The surface this nanobody covers on its target, a bacterial metallo-beta-lactamase domain-containing protein, is a largely hydrophobic stretch of strands, flanked by helices and by loops that offer acidic side chains and exposed backbone.

Target sequence: MVEWSKAFGNIPIYIHEKDRDWVTRRDNSITFWQGKTHQLNRELTLINCGGHFAGGTVLHWGNGAEGKGILLSGDIIQVVADCRYVSFMYSYPNLIPMSAEQVDRIVEAVEPFAFDCIYSAFTHREVTQDAKEALHRSATRYKQAIEGEWSPAISPNSNH

Starting nanobody: QVQLQESGGGLVQAGGSLRLSCTASGRISINSIMGWFRQAPGKDREFVAAILLRSGSTDNAGSVKGRFTISRDNAKNTVYLQMNSLKPEDTAVYYCAALNINLGGGLSLSFYWGQGTQVTVSS

Backbone model:
Amino acid sequence: MVEWSKAFGNIPIYIHEKDRDWVTRRDNSITFWQGKTHQLNRELTLINCGGHFAGGTVLHWGNGAEGKGILLSGDIIQVVADCRYVSFMYSYPNLIPMSAEQVDRIVEAVEPFAFDCIYSAFTHREVTQDAKEALHRSATRYKQAIEGEWSPAISPNSNH
Amino acid sequence: QVQLQESGGGLVQAGGSLRLSCTASGRISINSIMGWFRQAPGKDREFVAAILLRSGSTDNAGSVKGRFTISRDNAKNTVYLQMNSLKPEDTAVYYCAALNINLGGGLSLSFYWGQGTQVTVSS
């Protein structure tokens, strides 16, 4: 079995086809991909979640965390300061939240993959255990909040 | 524009130990996965071990679990493969590999390979 060695190339950059129009430099180092997932090898999968960019992508490492799985989520799924919840933002500079539909799409896109950890874009913003459960409760809390139905009595960590 | 430089290969008797090093030059993200592959004569290149630089989370091939330990020193941009209890079947060219992962603004991946270092385990 030839895993990483079949991806031979010095500088391949993977960009989702839905984001093609945002790419200002087109050269041989760029590889476009399409669909909901793209498997780089047996252990590494690109997942299209959408979000701020239609081709918004996270990386799943299936054997990371002792085989429990790791999600490298970047800006798509952001770990909040307490590291027990995640959140979502359509436009961070403009403080525009994601819709409930966009959040559901993100959750559905990653649901088939096993992961126990989420690493977002910044250091010290990680969920280091039970990350899928954290994602589910965070999506519930987020949707309740944007619909005006969130209550401190519903969330165990709701003193905010 | 990352270059990987391996060192530490050589000849060793069965049951012995070696430590391989791989130093990355250029800009490598803390979110990168680095690792080791090996290729024995007449065989395909196979996965040995990998480490996520950000957290130190590791993965090892089943054939080397308990004998090989991957580690990193982010200050030196270096990963190590400590190989213990070496067997003749561990004889191969060992390649350092890096998957450079940039998470800001959108996912970007780049693959890099080292030149390889020979490990020979004699009986």

Numbering runs sequentially along each chain, without an antibody scheme. All structures and binding effects here come from computation, and none is measured in a lab.

At the start, the binder's CDR2 sits against target W61, Y119 and E126, its CDR3 lays hydrophobic side chains across the strands, and framework residues meet target W4. Each step modifies the best design so far, which I call the reference.

Step 1 combines S55G in CDR2 with S108R in CDR3, and predicted binding increases. Position 55 gives up most of its contact with target Y119, while the arginine only grazes target I13, as the serine does. Binder A97 and F111 also lose some packing, so the contacts don't explain the gain. Both substitutions enter the reference.

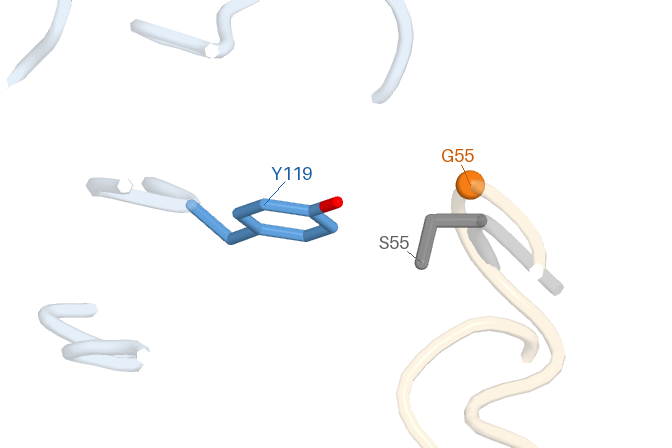
S55G beside target Y119, with the old side chain gray, the new one orange and target residues blue. These views use one predicted model apiece and draw its polar contacts as dashes; the text follows the consensus of the predictions, so the two can differ.

Step 2, L52V with R54M in CDR2, seems to hurt badly in the model, which cannot place the binder with confidence. In the reference, L52 rests on target W61 and Y119. Binder R54 forms a salt bridge with target E126 and hydrogen bonds to the backbone of target S120, F122 and R125. Methionine cannot supply that polar network and valine has less reach, so either could be responsible. Both are dropped.

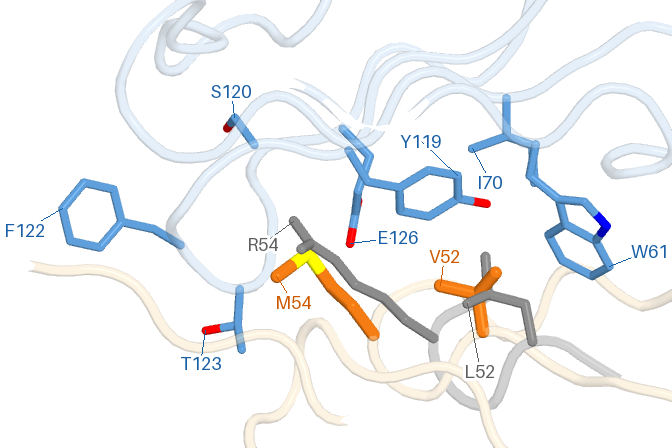
L52V and R54M among target residues including W61, Y119, S120, F122 and E126.

In step 3, the G106P variant shows improved predicted binding. This CDR3 glycine has no consistent partner, whereas proline sits against target F53, and binder R108 now settles onto target I13. Proline plausibly adds a nonpolar contact while stiffening a flexible loop. It is kept, although binder L107 leaves target L59.

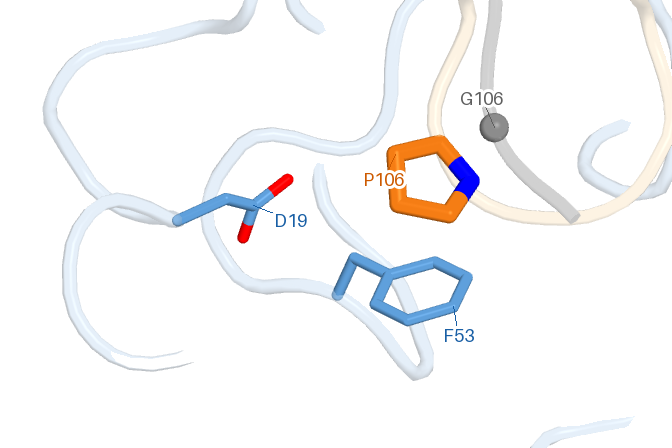
G106P near target D19 and F53.

Step 4, L103I in CDR3, gives a predicted loss of affinity. Leucine touches target L72 and G74, while isoleucine keeps G74 but trades L72 for A121. The backbone hydrogen bond from binder G105 to target D75 also goes. The two side chains are the same size, so branching nearer the backbone probably fits less well. Leucine stays.

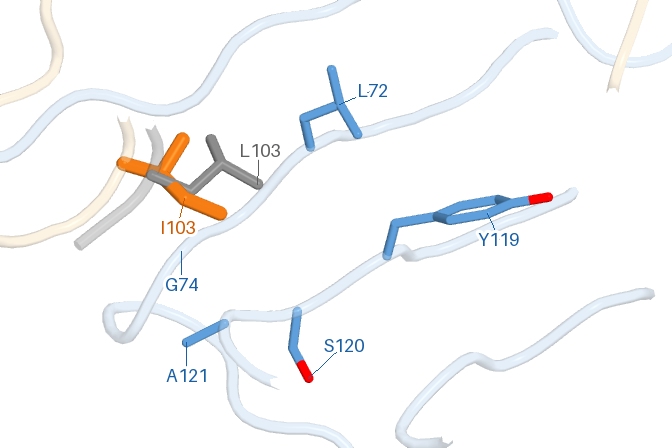
L103I with target L72, G74 and A121.

Step 5 puts T58N (CDR2), L107K and S110Y (both CDR3) into the reference, which loosens modelled binding. Position 58 remains marginal, lysine keeps the leucine's contact with target T57, and tyrosine gains target I13. However, binder L103 loses target L72, and the bond to target D75 disappears. A charge near hydrophobic strands may be costly, but no substitution is isolated here, and none is retained.

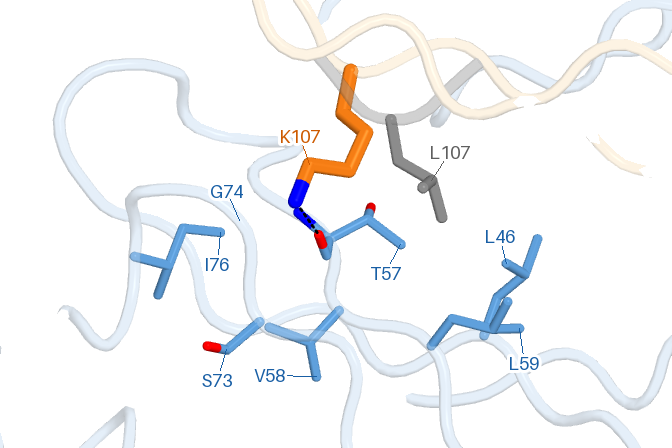
L107K near target L46, T57 and L59.

With S57V and P106S in step 6, recognition of the target is expected to deteriorate. In CDR2, valine exchanges the serine's hydrogen bond to the backbone of target A65 for nonpolar contact with target G64, A65 and I70. Binder L52 and D59 lose contacts nearby. Serine at 106 leaves target F53 and only brushes target I15. Either change could account for the decline, and the reference stands.

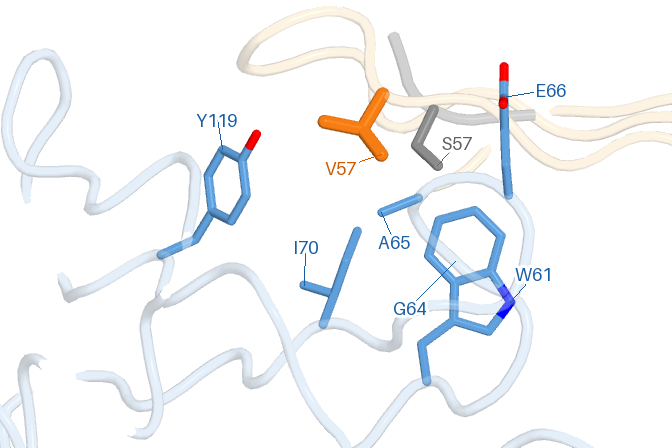
S57V beside target W61, G64, A65 and I70.

Step 7 pairs R54H with L103I, and predicted binding falls sharply. Histidine still hydrogen bonds to target E126 and the F122 backbone, but loses the salt bridge and the bonds to target S120 and R125. Isoleucine again misses target L72. Since L103I alone costs less, arginine's reach and charge probably matter too. The pair is discarded.

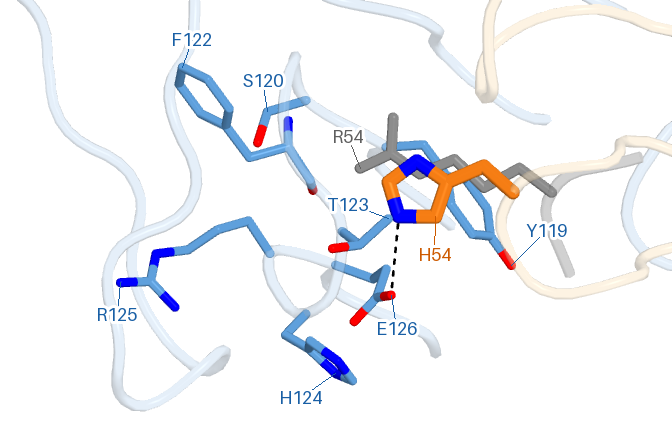
R54H with target Y119, S120, F122, R125 and E126.

Step 8, P106G plus F111Y in CDR3, appears to hurt computed binding. Glycine gives up target F53. Phenylalanine lies against target W4 and F8, whereas tyrosine only skims target F8, N10 and I11. Its hydroxyl may suit this aromatic patch poorly, but undoing the proline could explain the result by itself. Neither is kept.

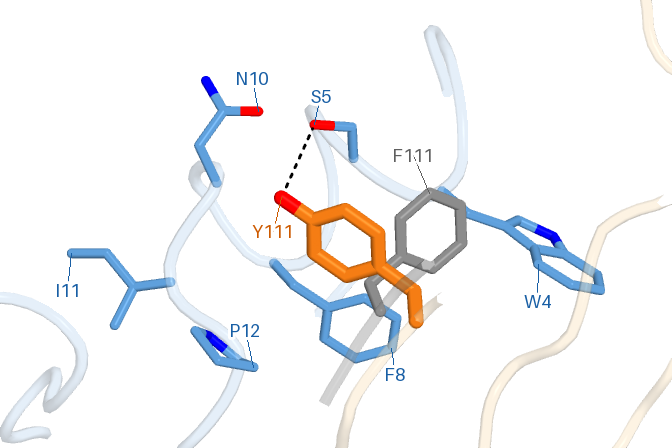
F111Y near target W4, F8, N10 and I11.

The step 9 variant, P106G with R108S, shows reduced predicted binding. The contact with target F53 goes again, and serine makes only glancing contact with target I13, where arginine packs. Binder L107 regains target L59, evidently without compensating. This agrees with step 3 but leaves the arginine's own value open. The reference is unchanged.

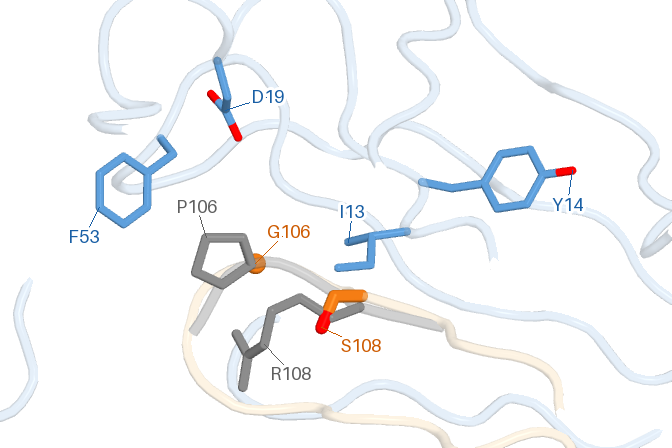
P106G and R108S with target I13, Y14, D19 and F53.

Step 10, G55M, leaves predicted affinity about level. Methionine reaches target Y119 and E126, where glycine hardly touches Y119 alone. There seems to be room for a larger side chain, but extra contact need not bring a benefit. Glycine stays.

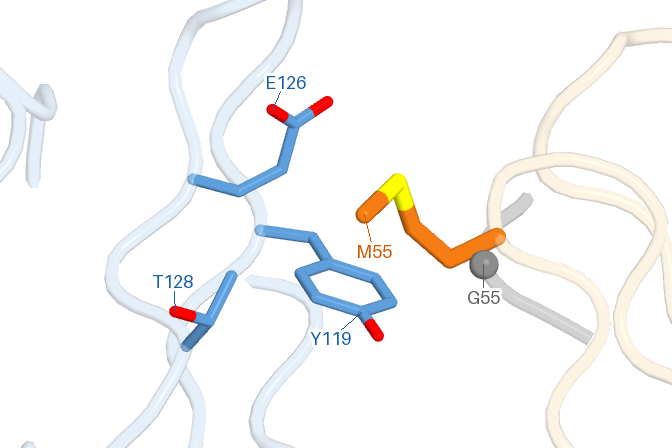
G55M beside target Y119, E126 and T128.

Introduced in step 11, I33M in CDR1 tightens modelled binding. Both side chains contact target W4 and W61, so the visible gains lie elsewhere: binder S57 meets target W61, binder L99 meets target W4, and binder L109 meets target L46. Flexible, unbranched methionine may let its neighbours settle better around the tryptophans. It joins the reference.

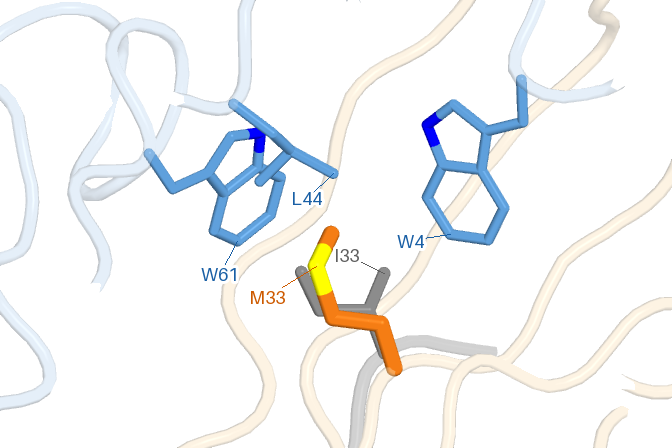
I33M with target W4, L44 and W61.

With P106R and L109N in step 12, recognition is predicted to deteriorate severely, and no reliable bound arrangement emerges. In the current reference, P106 touches target D19, W22 and F53. Binder L109 lies on target Y14 and L46 and shares a backbone hydrogen bond with Y14. Putting polar side chains into both largely nonpolar sites probably unseats CDR3, though their effects can't be separated. Both are rejected.

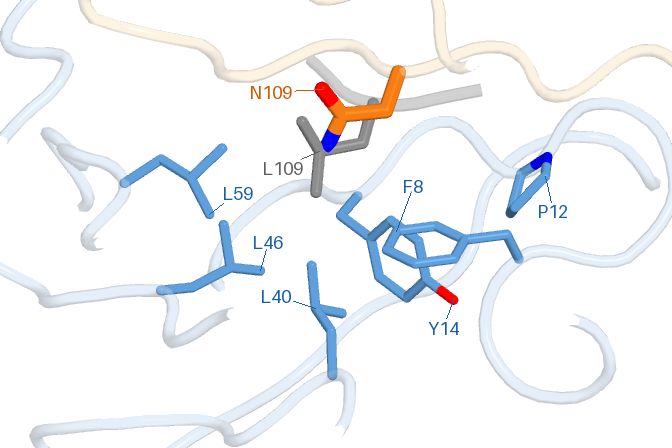
L109N among target F8, P12, Y14, L40 and L46.

For step 13, S110N, there is essentially no change in predicted binding. Serine and asparagine both just skirt target P12 and I13, so this side chain appears peripheral. Serine remains.

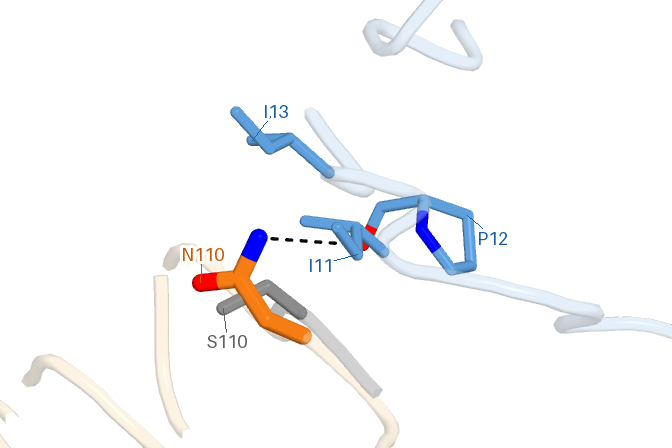
S110N near target I11, P12 and I13.

Step 14, G105M, seems to do little to modelled binding. Methionine replaces the backbone hydrogen bond to target D75 with packing against target F53 and D75, while binder L99 and L103 each lose a contact. The exchange looks even, suggesting that the bond is replaceable. It is not carried forward.

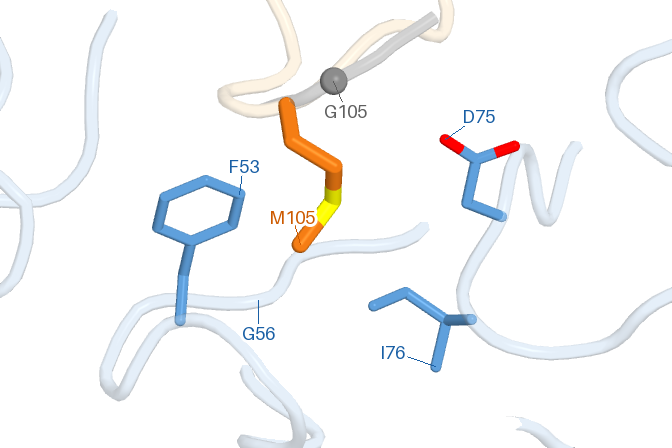
G105M beside target F53 and D75.

In step 15, the D59T variant shows roughly unchanged predicted binding. This CDR2 aspartate hydrogen bonds to target N63, while threonine leans on target W61 instead. A small polar contact and a small nonpolar one seem interchangeable here, and aspartate stays.

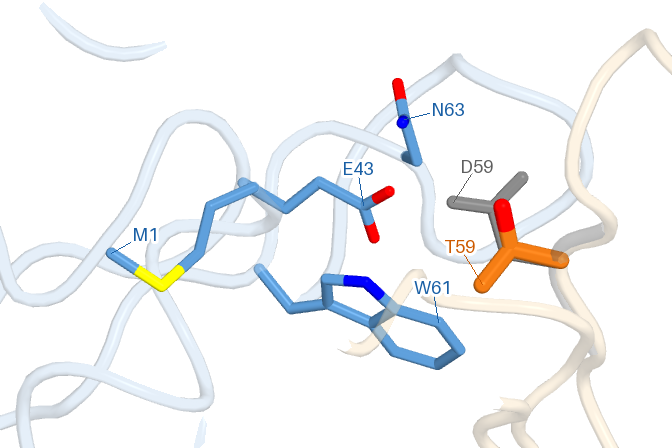
D59T with target E43, W61 and N63.

Step 16 combines A50I, G55L and G105W for a predicted affinity gain. In CDR2, isoleucine reaches target W4 and W61, where alanine has no lasting contact, and leucine covers target Y119 and E126. Tryptophan gives up the bond to target D75, but nestles against target I15, D19, W22 and F53 and hydrogen bonds to D19. Binder P106 shifts from target F53 to I13, and binder L107 pairs its backbone with target Y14. Better filling of both regions is a plausible cause, though no single substitution can take the credit. All three are kept.

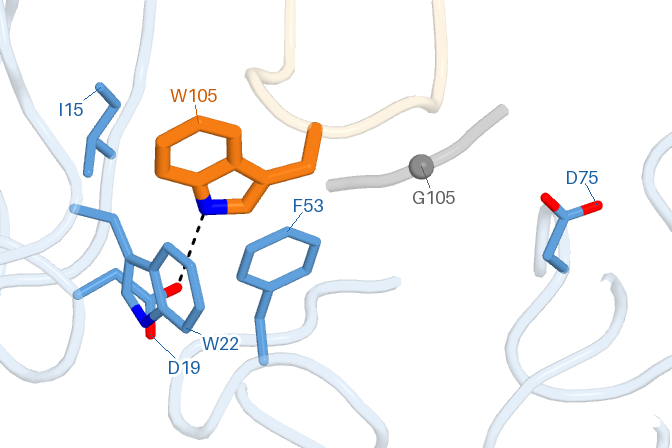
G105W with target I15, D19, W22, F53 and D75.

That design is the best overall, with a confidently modelled interface and far better predicted binding than the start. It carries I33M, A50I, S55L, G105W, G106P and S108R.

Final nanobody: QVQLQESGGGLVQAGGSLRLSCTASGRISINSMMGWFRQAPGKDREFVAIILLRLGSTDNAGSVKGRFTISRDNAKNTVYLQMNSLKPEDTAVYYCAALNINLGWPLRLSFYWGQGTQVTVSS

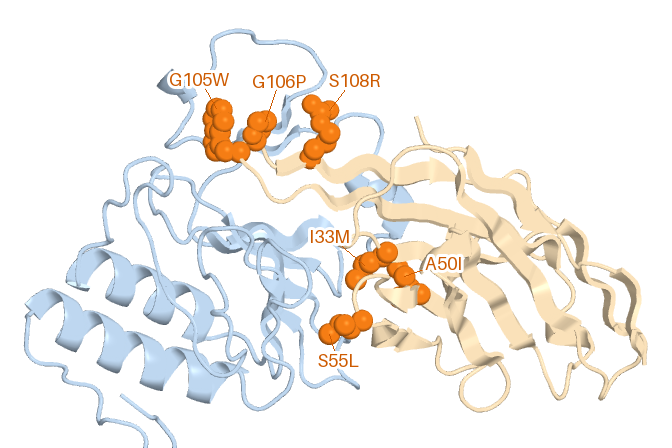
The final complex, with the target pale blue, the binder pale orange and side chains that differ from the start shown as orange spheres.

For this target, the predictions favor hydrophobic coverage around a polar anchor. That anchor is binder R54, which ties together target E126 and the neighbouring backbone, with binder L52 on target W61 and Y119. Around target W4 and W61, they favor methionine at binder position 33, and the best design adds isoleucine at 50. In CDR3, they favor leucine at 103 against target L72 and proline at 106. The best design also has tryptophan at 105 by target W22 and F53, leucines at 107 and 109 along target Y14, and phenylalanine at 111 on target W4 and F8. Binder positions 55, 59 and 110 look more forgiving.

The predictions argue against isoleucine at 103 and glycine at 106. On evidence from combined substitutions only, they also discourage replacing R54, shortening L52, removing the serine hydroxyl at 57, or adding polarity at 106, 107, 109 and 111.